# Fitting a helical minibinder to a fasciclin domain

The chemical problem at this site is that charge and grease sit side by side. Arginines, which suit water or a carboxylate partner, adjoin a patch of leucine, phenylalanine, alanine and glycine, which suits a close nonpolar cover. The target is a fasciclin domain-containing protein from Streptosporangium roseum, and the binder is a 65-residue minibinder. All structures and binding effects here are computed rather than measured.

Target sequence: GNGTPTGNGTPTTVPPGDTESQPRGSEPFGPACSALSNTGNGSFAVMAKEPLASAISSNPNLTSMRTAISRAQMTDRLNTARDVTLFVPVNDAFEKIPADQLGQIFADRDRVIPIVSYHVAKGRHSPSSLSDAVLPTLQGGELTVKRSGDTYTVNEAKVLCGNIQTANATVYFIDTVLEPK

Starting binder: MTLFEIMLNFFKEFLEKGENMNEKEIAEMFDDFETLFKIFKKNFSEKEKKIIKKIFKEAKKYFLK

Predicted complex (target, then binder):
């Protein structure tokens, strides 16, 4: 057998620099990651231990999406889903929708369910698998993901911070609500 | 339906369900209501805002002590 133990100790982690050009490895990436994570509640470390909808609920930048999931009655489905990727619009993304249109969506479960479902891609997708990808969603339609330099887009939405882990899913924060067709 | 009528229907749904909710569920419903109000408040008249705030305040007294 192979009898050489390498001494052990994990090396001291180097603080992540502001990562710039391209995503690396398993860490979150994107221009807004430091603004969208903090120490304590809603941090990416806390989100990593929670199932998907619970993780969304813990981050104060995501209260509009939390409410959309609640109105769709999809909390339990998302917390028990196997291996999905959620594209989560931040609160400012919801503000881009005219208020009367958004109110009609939230009032009608038959409208809010397809919208929330369209944000859920099948499979856990790392940044390398998202370079110019077409992803099926729970709604049935597809998302087109493109990379251009340092920027990832999902349909027309810009990824603000991606590759954020939860217990059952990977999360990408986006700047625009995705609408089916 | 107007945005004000939509907001009142959310509140009606909450009152109907709230009697059967535990403390965590009640807090979540109030968080949802606050989120919806923040999203839509620019579209309410001052009279409508007053009504919504009063209903919310009375519901909080009833459910959250």
């Amino acid at each position: 057998g192979n009898g050489t133990p390498t001494g052990n100790g994990t090396p001291t982690t180097v603080p992540p620099g502001d990562t710039e050009s391209q995503p690396r490895g398993s860490e979150p990436f994107g221009p807004a990651c430091s603004a969208l994570s903090n120490t304590g509640n809603g941090s990416f470390a806390v989100m990593a231990k929670e199932p998907l909808a619970s993780a969304i609920s813990s981050n104060p930048n995501l209260t509009s999406m939390r409410t959309a999931i609640s109105r769709a009655q999809m909390t339990d489905r998302l917390n028990t889903a196997r291996d999905v990727t959620l594209f989560v619009p931040v609160n400012d993304a919801f503000e881009k929708i005219p208020a009367d249109q958004l109110g009609q969506i939230f009032a009608d479960r038959d409208r809010v369910i397809p919208i929330v479902s369209y944000h859920v891609a099948k499979g856990r997708h790392s940044p390398s698998s998202l370079s110019d990808a077409v992803l099926p969603t729970l709604q049935g339609g597809e998302l087109t993901v493109k990379r251009s330099g340092d920027t990832y887009t999902v349909n027309e939405a810009k990824v603000l911070c991606g590759n954020i882990q939860t217990a059952n899913a990977t999360v990408y924060f986006i700047d625009t609500v995705l609408e089916p067709k | 339906m107007t945005l004000f009528e939509i907001m009142l229907n959310f509140f009606k749904e909450f009152l109907e369900k709230g009697e059967n909710m535990n403390e965590k569920e009640i807090a979540e419903m109030f968080d949802d209501f606050e989120t919806l109000f923040k999203i839509f408040k620019k579209n309410f008249s001052e009279k409508e805002k007053k009504i919504i705030k009063k209903i919310f305040k009375e519901a909080k007294k009833y459910f959250l002590k």

From the binder's first helix, Leu3, Ile6 and Phe10 lie along the target's Ala99 to Ala107 stretch, while Glu13 pairs with target Arg71 and Arg109. From the second, Asp32 and Thr35 engage target Arg66, and Leu36 and Phe40 cover nonpolar surface. Each step edits the incumbent, meaning the best design so far, and is compared with it.

## Step 1

According to the prediction, p.Asp32Thr/p.Ile39Leu/p.Asn43Asp makes the binder worse at holding the target. Binder Asp32 forms a salt bridge with target Arg66 and hydrogen bonds with Thr67 and Ser70, whereas the other two edited residues only graze the target. Losing that charge is a plausible cause, but the variant has no reliable placement to inspect.

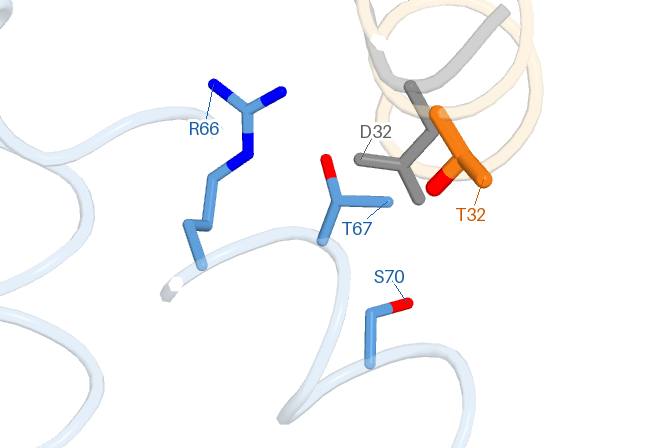
The p.Asp32Thr edit near target Arg66, Thr67 and Ser70, with the old side chain gray, the new one orange and target residues blue. In every panel, a dashed line is a polar contact in that particular model; only those that persist from model to model count as bonds in the text.

## Step 2

Modelled with the target, p.Thr35Val/p.Leu36Tyr/p.Ile39Lys seems a much weaker binder, and its position is uncertain. Valine lacks the hydroxyl that binder Thr35 can offer target Arg66. Tyrosine adds bulk where Leu36 meets target Thr67 and Phe106, and lysine brings charge near target Leu102. Any of these could hurt.

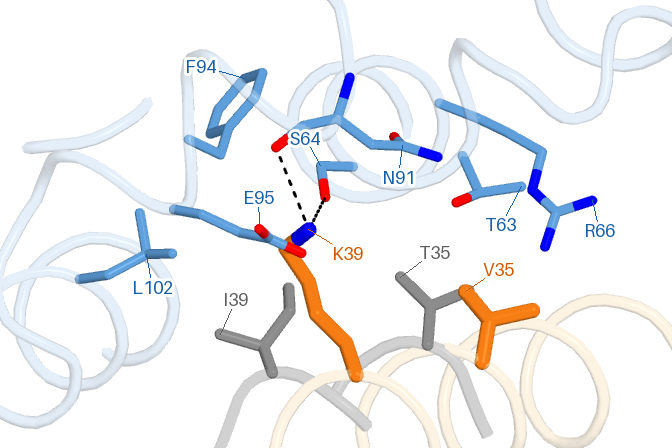
The p.Thr35Val/p.Ile39Lys edits, with target residues including Thr63, Ser64, Arg66 and Leu102.

## Step 3

With p.Asp32Glu/p.Phe40Ala, predicted affinity worsens sharply, and no dependable complex emerges. Glutamate keeps the charge but lengthens its reach. Alanine removes the binder ring that covers target Ala99, Leu102 and Gly103, presumably leaving a gap.

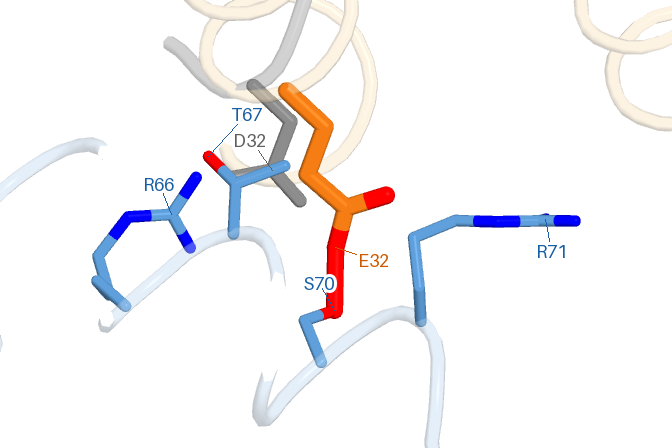
The p.Asp32Glu edit beside target Arg66, Thr67, Ser70 and Arg71.

## Step 4

The computed consequence of p.Glu13Arg/p.Asp32Asn is greatly weakened binding. Binder Glu13 and Asp32 both pair with target arginines, and these edits reverse one charge and erase the other. An electrostatic mismatch seems likely, though the model cannot settle on an arrangement.

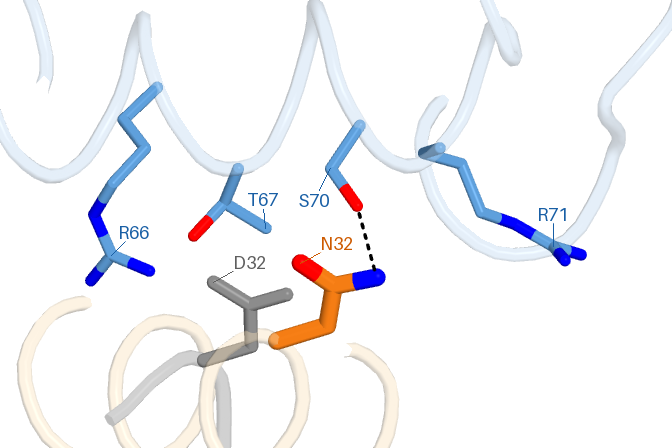
The p.Asp32Asn edit beside target Arg66, Thr67, Ser70 and Arg71.

## Step 5

The prediction has p.Glu28Tyr/p.Leu36Phe/p.Phe40Tyr holding the target far less well. Binder Glu28 only brushes target Arg66, but Leu36 and Phe40 are seated against the surface. A ring at 36 may crowd target Thr67 and Phe106, and a hydroxyl at 40 may lack a partner. The docking is too uncertain to tell.

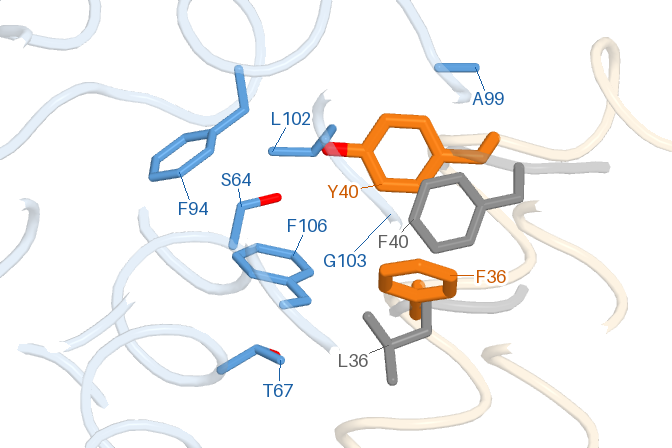
The p.Leu36Phe/p.Phe40Tyr edits, with target residues including Thr67, Leu102, Gly103 and Phe106.

## Step 6

In the modelled complex, p.Ile6Thr/p.Asp31Tyr/p.Leu36Val appears a far weaker binder, with no trustworthy placement. Binder Ile6 rests on target Gly103, Gln104 and Ala107, and threonine is smaller and more polar. Valine shortens the reach toward target Phe106, and tyrosine removes an acid near target Arg66. Thinner packing could explain the loss.

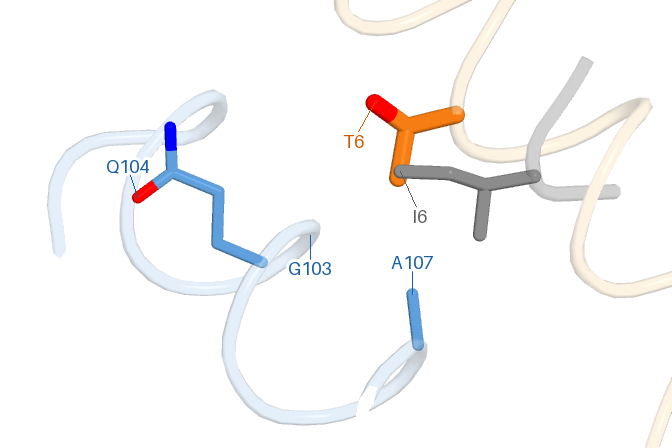
The p.Ile6Thr edit against target Gly103, Gln104 and Ala107.

## Step 7

For p.Glu28Ile/p.Asp32Ser, predicted affinity falls. Binder Ser32 hydrogen bonds to target Arg66 and still touches Thr67, but the aspartate's salt bridge and its hydrogen bonds to Thr67 and Ser70 are gone. Binder Ile28 now leans on Arg66 and Asp31 pairs with it, apparently without making up the difference.

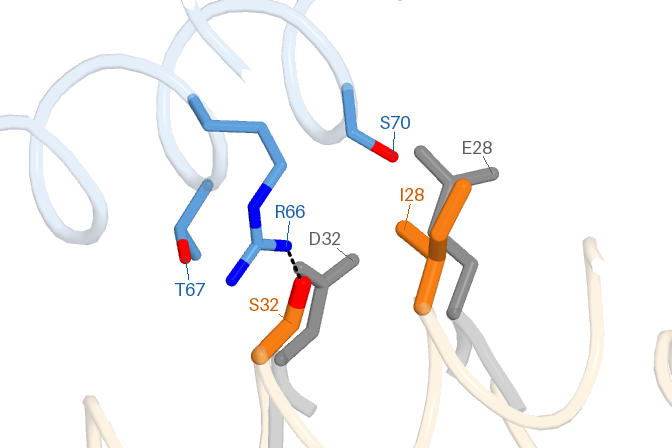
The p.Glu28Ile/p.Asp32Ser edits around target Arg66, Thr67 and Ser70.

## Step 8

The expected consequence of p.Ile39Leu/p.Lys47Glu is stronger binding. Binder Ile39 only skims target Leu102 and Phe106, whereas leucine, branching farther from the backbone, settles against both. Position 47, in the third helix, makes no lasting target contact either way. Leucine is the likelier contributor, although it is not tested alone and also appears in the losing step 1. Both edits enter the incumbent.

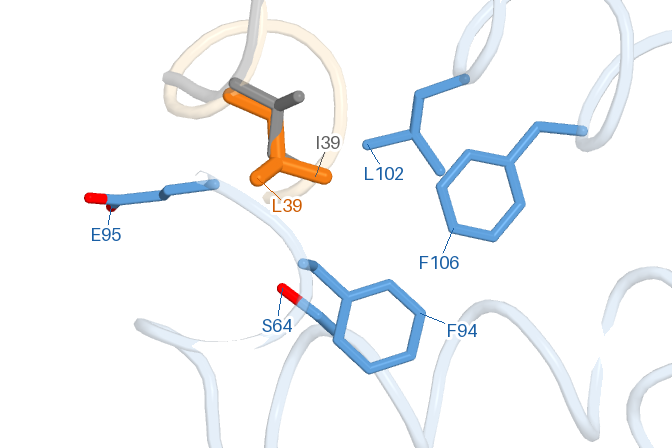
The p.Ile39Leu edit, with target residues including Phe94, Leu102 and Phe106.

## Step 9

By the prediction, p.Asp31Trp/p.Asp32Leu/p.Phe40Trp leaves the binder much worse at holding the target, and its placement is unresolved. Two binder acids near target Arg66 become hydrophobic, and a larger ring must fit over target Leu102 and Gly103. Lost charge pairing and crowding are both plausible.

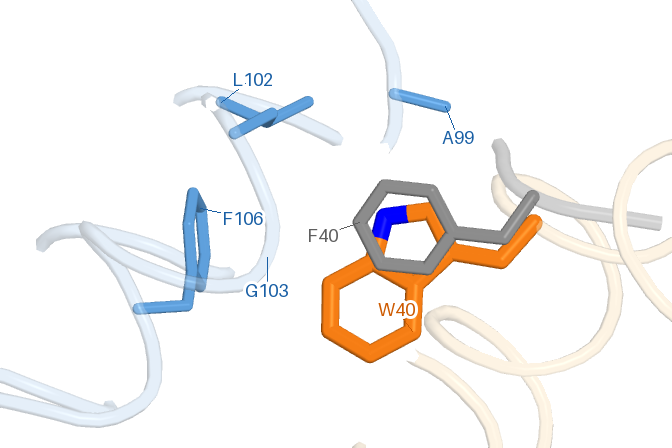
The p.Phe40Trp edit over target Ala99, Leu102, Gly103 and Phe106.

## Step 10

Modelled on the target, p.Asn20Met/p.Asp32Val/p.Ala59Leu looks like a weaker binder. Binder positions 20 and 59 stay out of steady contact, but the whole binder shifts, and Val32 meets target Phe106 instead of the aspartate's polar partners. Binder Phe10 leaves target Arg71 and Phe106, and Glu13 loses Arg71. New contacts, including binder Met29 on Arg71 and Asp31 with Arg66, seem insufficient compensation.

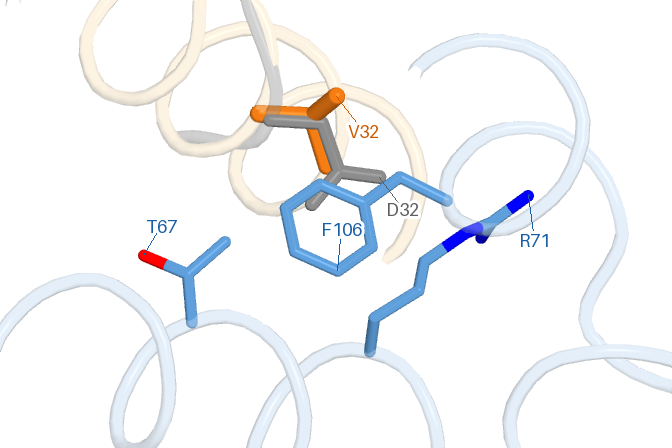
The p.Asp32Val edit with target Thr67, Arg71 and Phe106, the old binder overlaid on the new pose.

## Step 11

With p.Leu3Phe/p.Phe40His, computed affinity drops steeply, and the complex is poorly defined. Binder Leu3 and Phe40 both touch target Ala99. Phenylalanine may be too bulky at 3, while histidine offers a smaller, more polar ring to the nonpolar surface under 40.

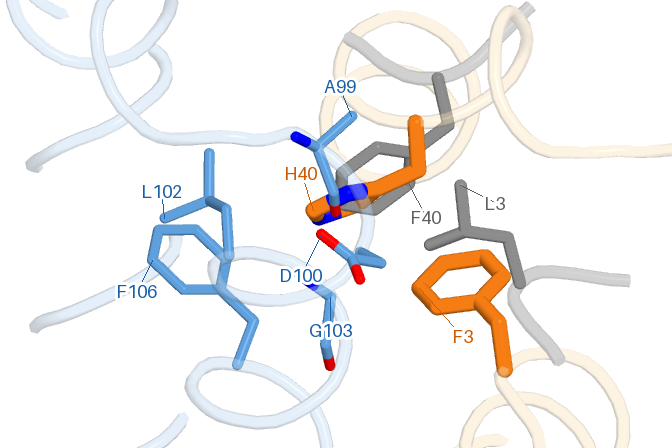
The p.Leu3Phe/p.Phe40His edits near target Ala99, Asp100, Leu102, Gly103 and Phe106.

## Step 12

The predicted consequence of p.Asp32Ser/p.Asn43Val is weakened binding. Binder Ser32 keeps only a hydrogen bond to target Arg66, and Val43, like the asparagine, hardly reaches target Ala99. Binder Glu28 gains a backbone hydrogen bond with Arg66, but Asp31 and Thr35 lose their bonds to it. As in step 7, serine seems an incomplete substitute.

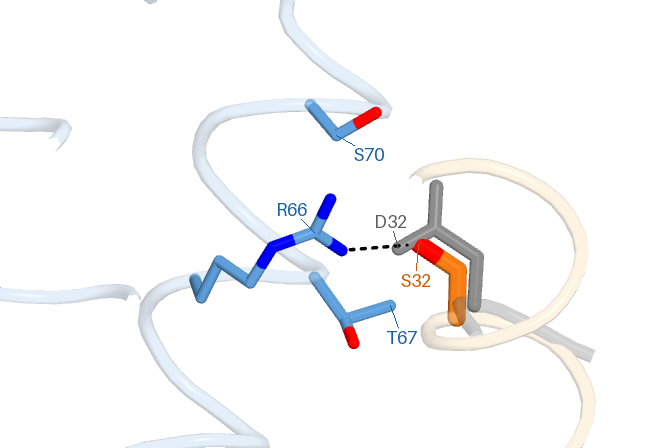
The p.Asp32Ser edit beside target Arg66, Thr67 and Ser70.

## Step 13

According to the model, p.Phe10Tyr/p.Asp32Glu/p.Leu39Val makes the binder far worse at holding the target, with no convincing fit. Tyrosine adds a hydroxyl where binder Phe10 sits against target Arg71, Phe106 and Ala107, and valine probably falls short of target Leu102. Glu32 again accompanies a large loss, but never acts alone.

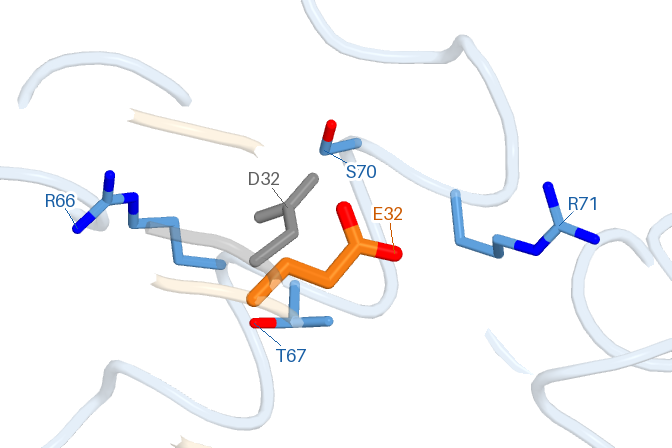
The p.Asp32Glu edit near target Arg66, Thr67, Ser70 and Arg71.

## Step 14

The p.Leu3Arg/p.Leu36Phe/p.Phe40Ile variant is, as modelled, a much weaker binder whose position cannot be trusted. Arginine places charge by target Ala99, phenylalanine enlarges binder position 36, and isoleucine removes the flat ring over target Gly103. The last two edits remain hydrophobic, so shape may matter here too.

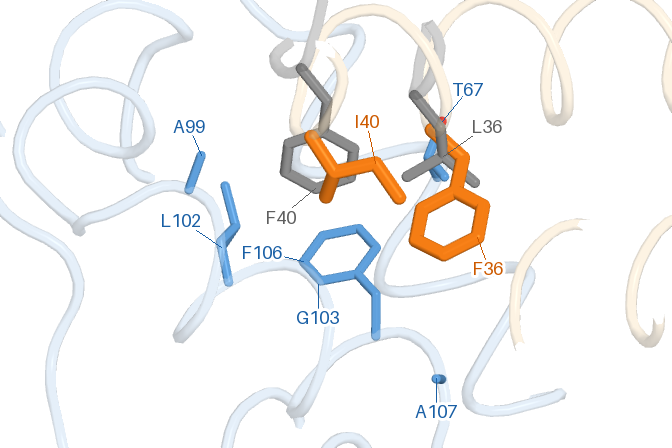
The p.Leu36Phe/p.Phe40Ile edits, with target residues including Thr67, Leu102, Gly103 and Phe106.

## Step 15

For p.Met29Gln/p.Asp32Val/p.Leu36Glu, predicted affinity improves. Binder Glu36 keeps the leucine's packing on target Thr67 and Phe106 and adds a salt bridge to Arg71, which binder Glu13 gives up. Val32 rests on target Thr67, and Gln29 comes just within reach of Ser70. Binder Phe40 takes over from Leu39 in touching Phe106.

Glutamate suits this boundary chemically, having methylenes for packing and a charged tip. That may offset losing Asp32, since Val32 without Glu36 loses in step 10, but no edit is isolated. All three are carried forward.

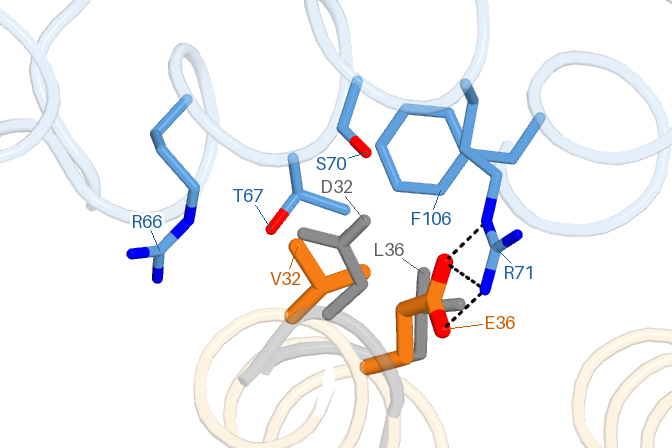
The p.Asp32Val/p.Leu36Glu edits among target Arg66, Thr67, Ser70, Arg71 and Phe106.

## Step 16

The computed consequence of p.Asn22Thr/p.Phe33Leu is strengthened binding. Binder position 22, in a loop, has no stable target contact, position 33 only grazes target Arg71 before and after, and Phe40 loses its touch on target Phe106. The contacts do not explain the gain. Both edits are kept.

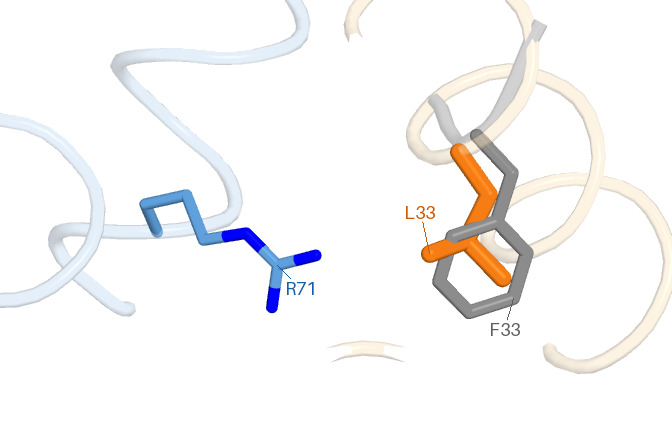
The p.Phe33Leu edit near target Arg71.

## What this target wants

The best design combines the edits of steps 8, 15 and 16. It is predicted to bind far better than the start, with a confidently modelled interface.

Final binder: MTLFEIMLNFFKEFLEKGENMTEKEIAEQFDVLETEFKLFKKNFSEEEKKIIKKIFKEAKKYFLK

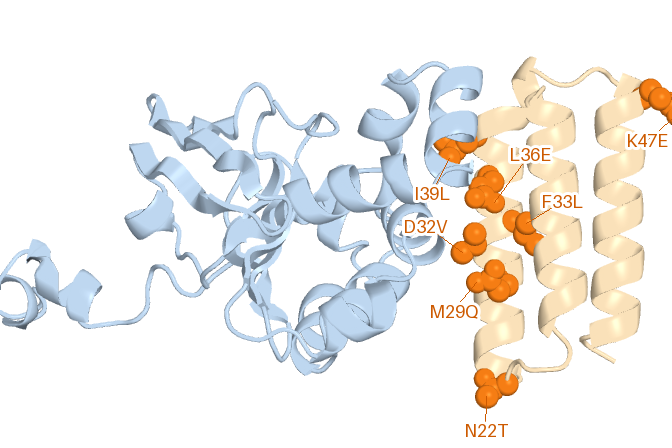
The final complex, with the target pale blue, the binder pale orange and side chains that differ from the start as orange spheres.

The predictions favor a close nonpolar cover from target Ala99 to Ala107, supplied by binder Leu3, Ile6, Phe10, Leu39 and Phe40. Leucine appears to reach best at 39. Every variant replacing Phe40 fares far worse in the predictions, though each carries other edits.

On the polar side, they favor acids within reach of the target's arginines. In the final model, binder Asp31 pairs with target Arg66, and Glu36 pairs with Arg71 while packing on Thr67 and Phe106. Binder Gln29 hydrogen bonds to target Ser70, Glu28 lies against Arg66, and the small Val32 and Thr35 cover Thr67 and Thr63 respectively.

The models argue against aromatic rings at binder position 36, added positive charge at 3, 13 or 39, and changes in size or polarity at 6, 10 and 40. They also disfavor replacing Asp32, except in the combination that brings in Gln29 and Glu36. All of this rests on grouped edits, so it supports combinations more firmly than any single residue.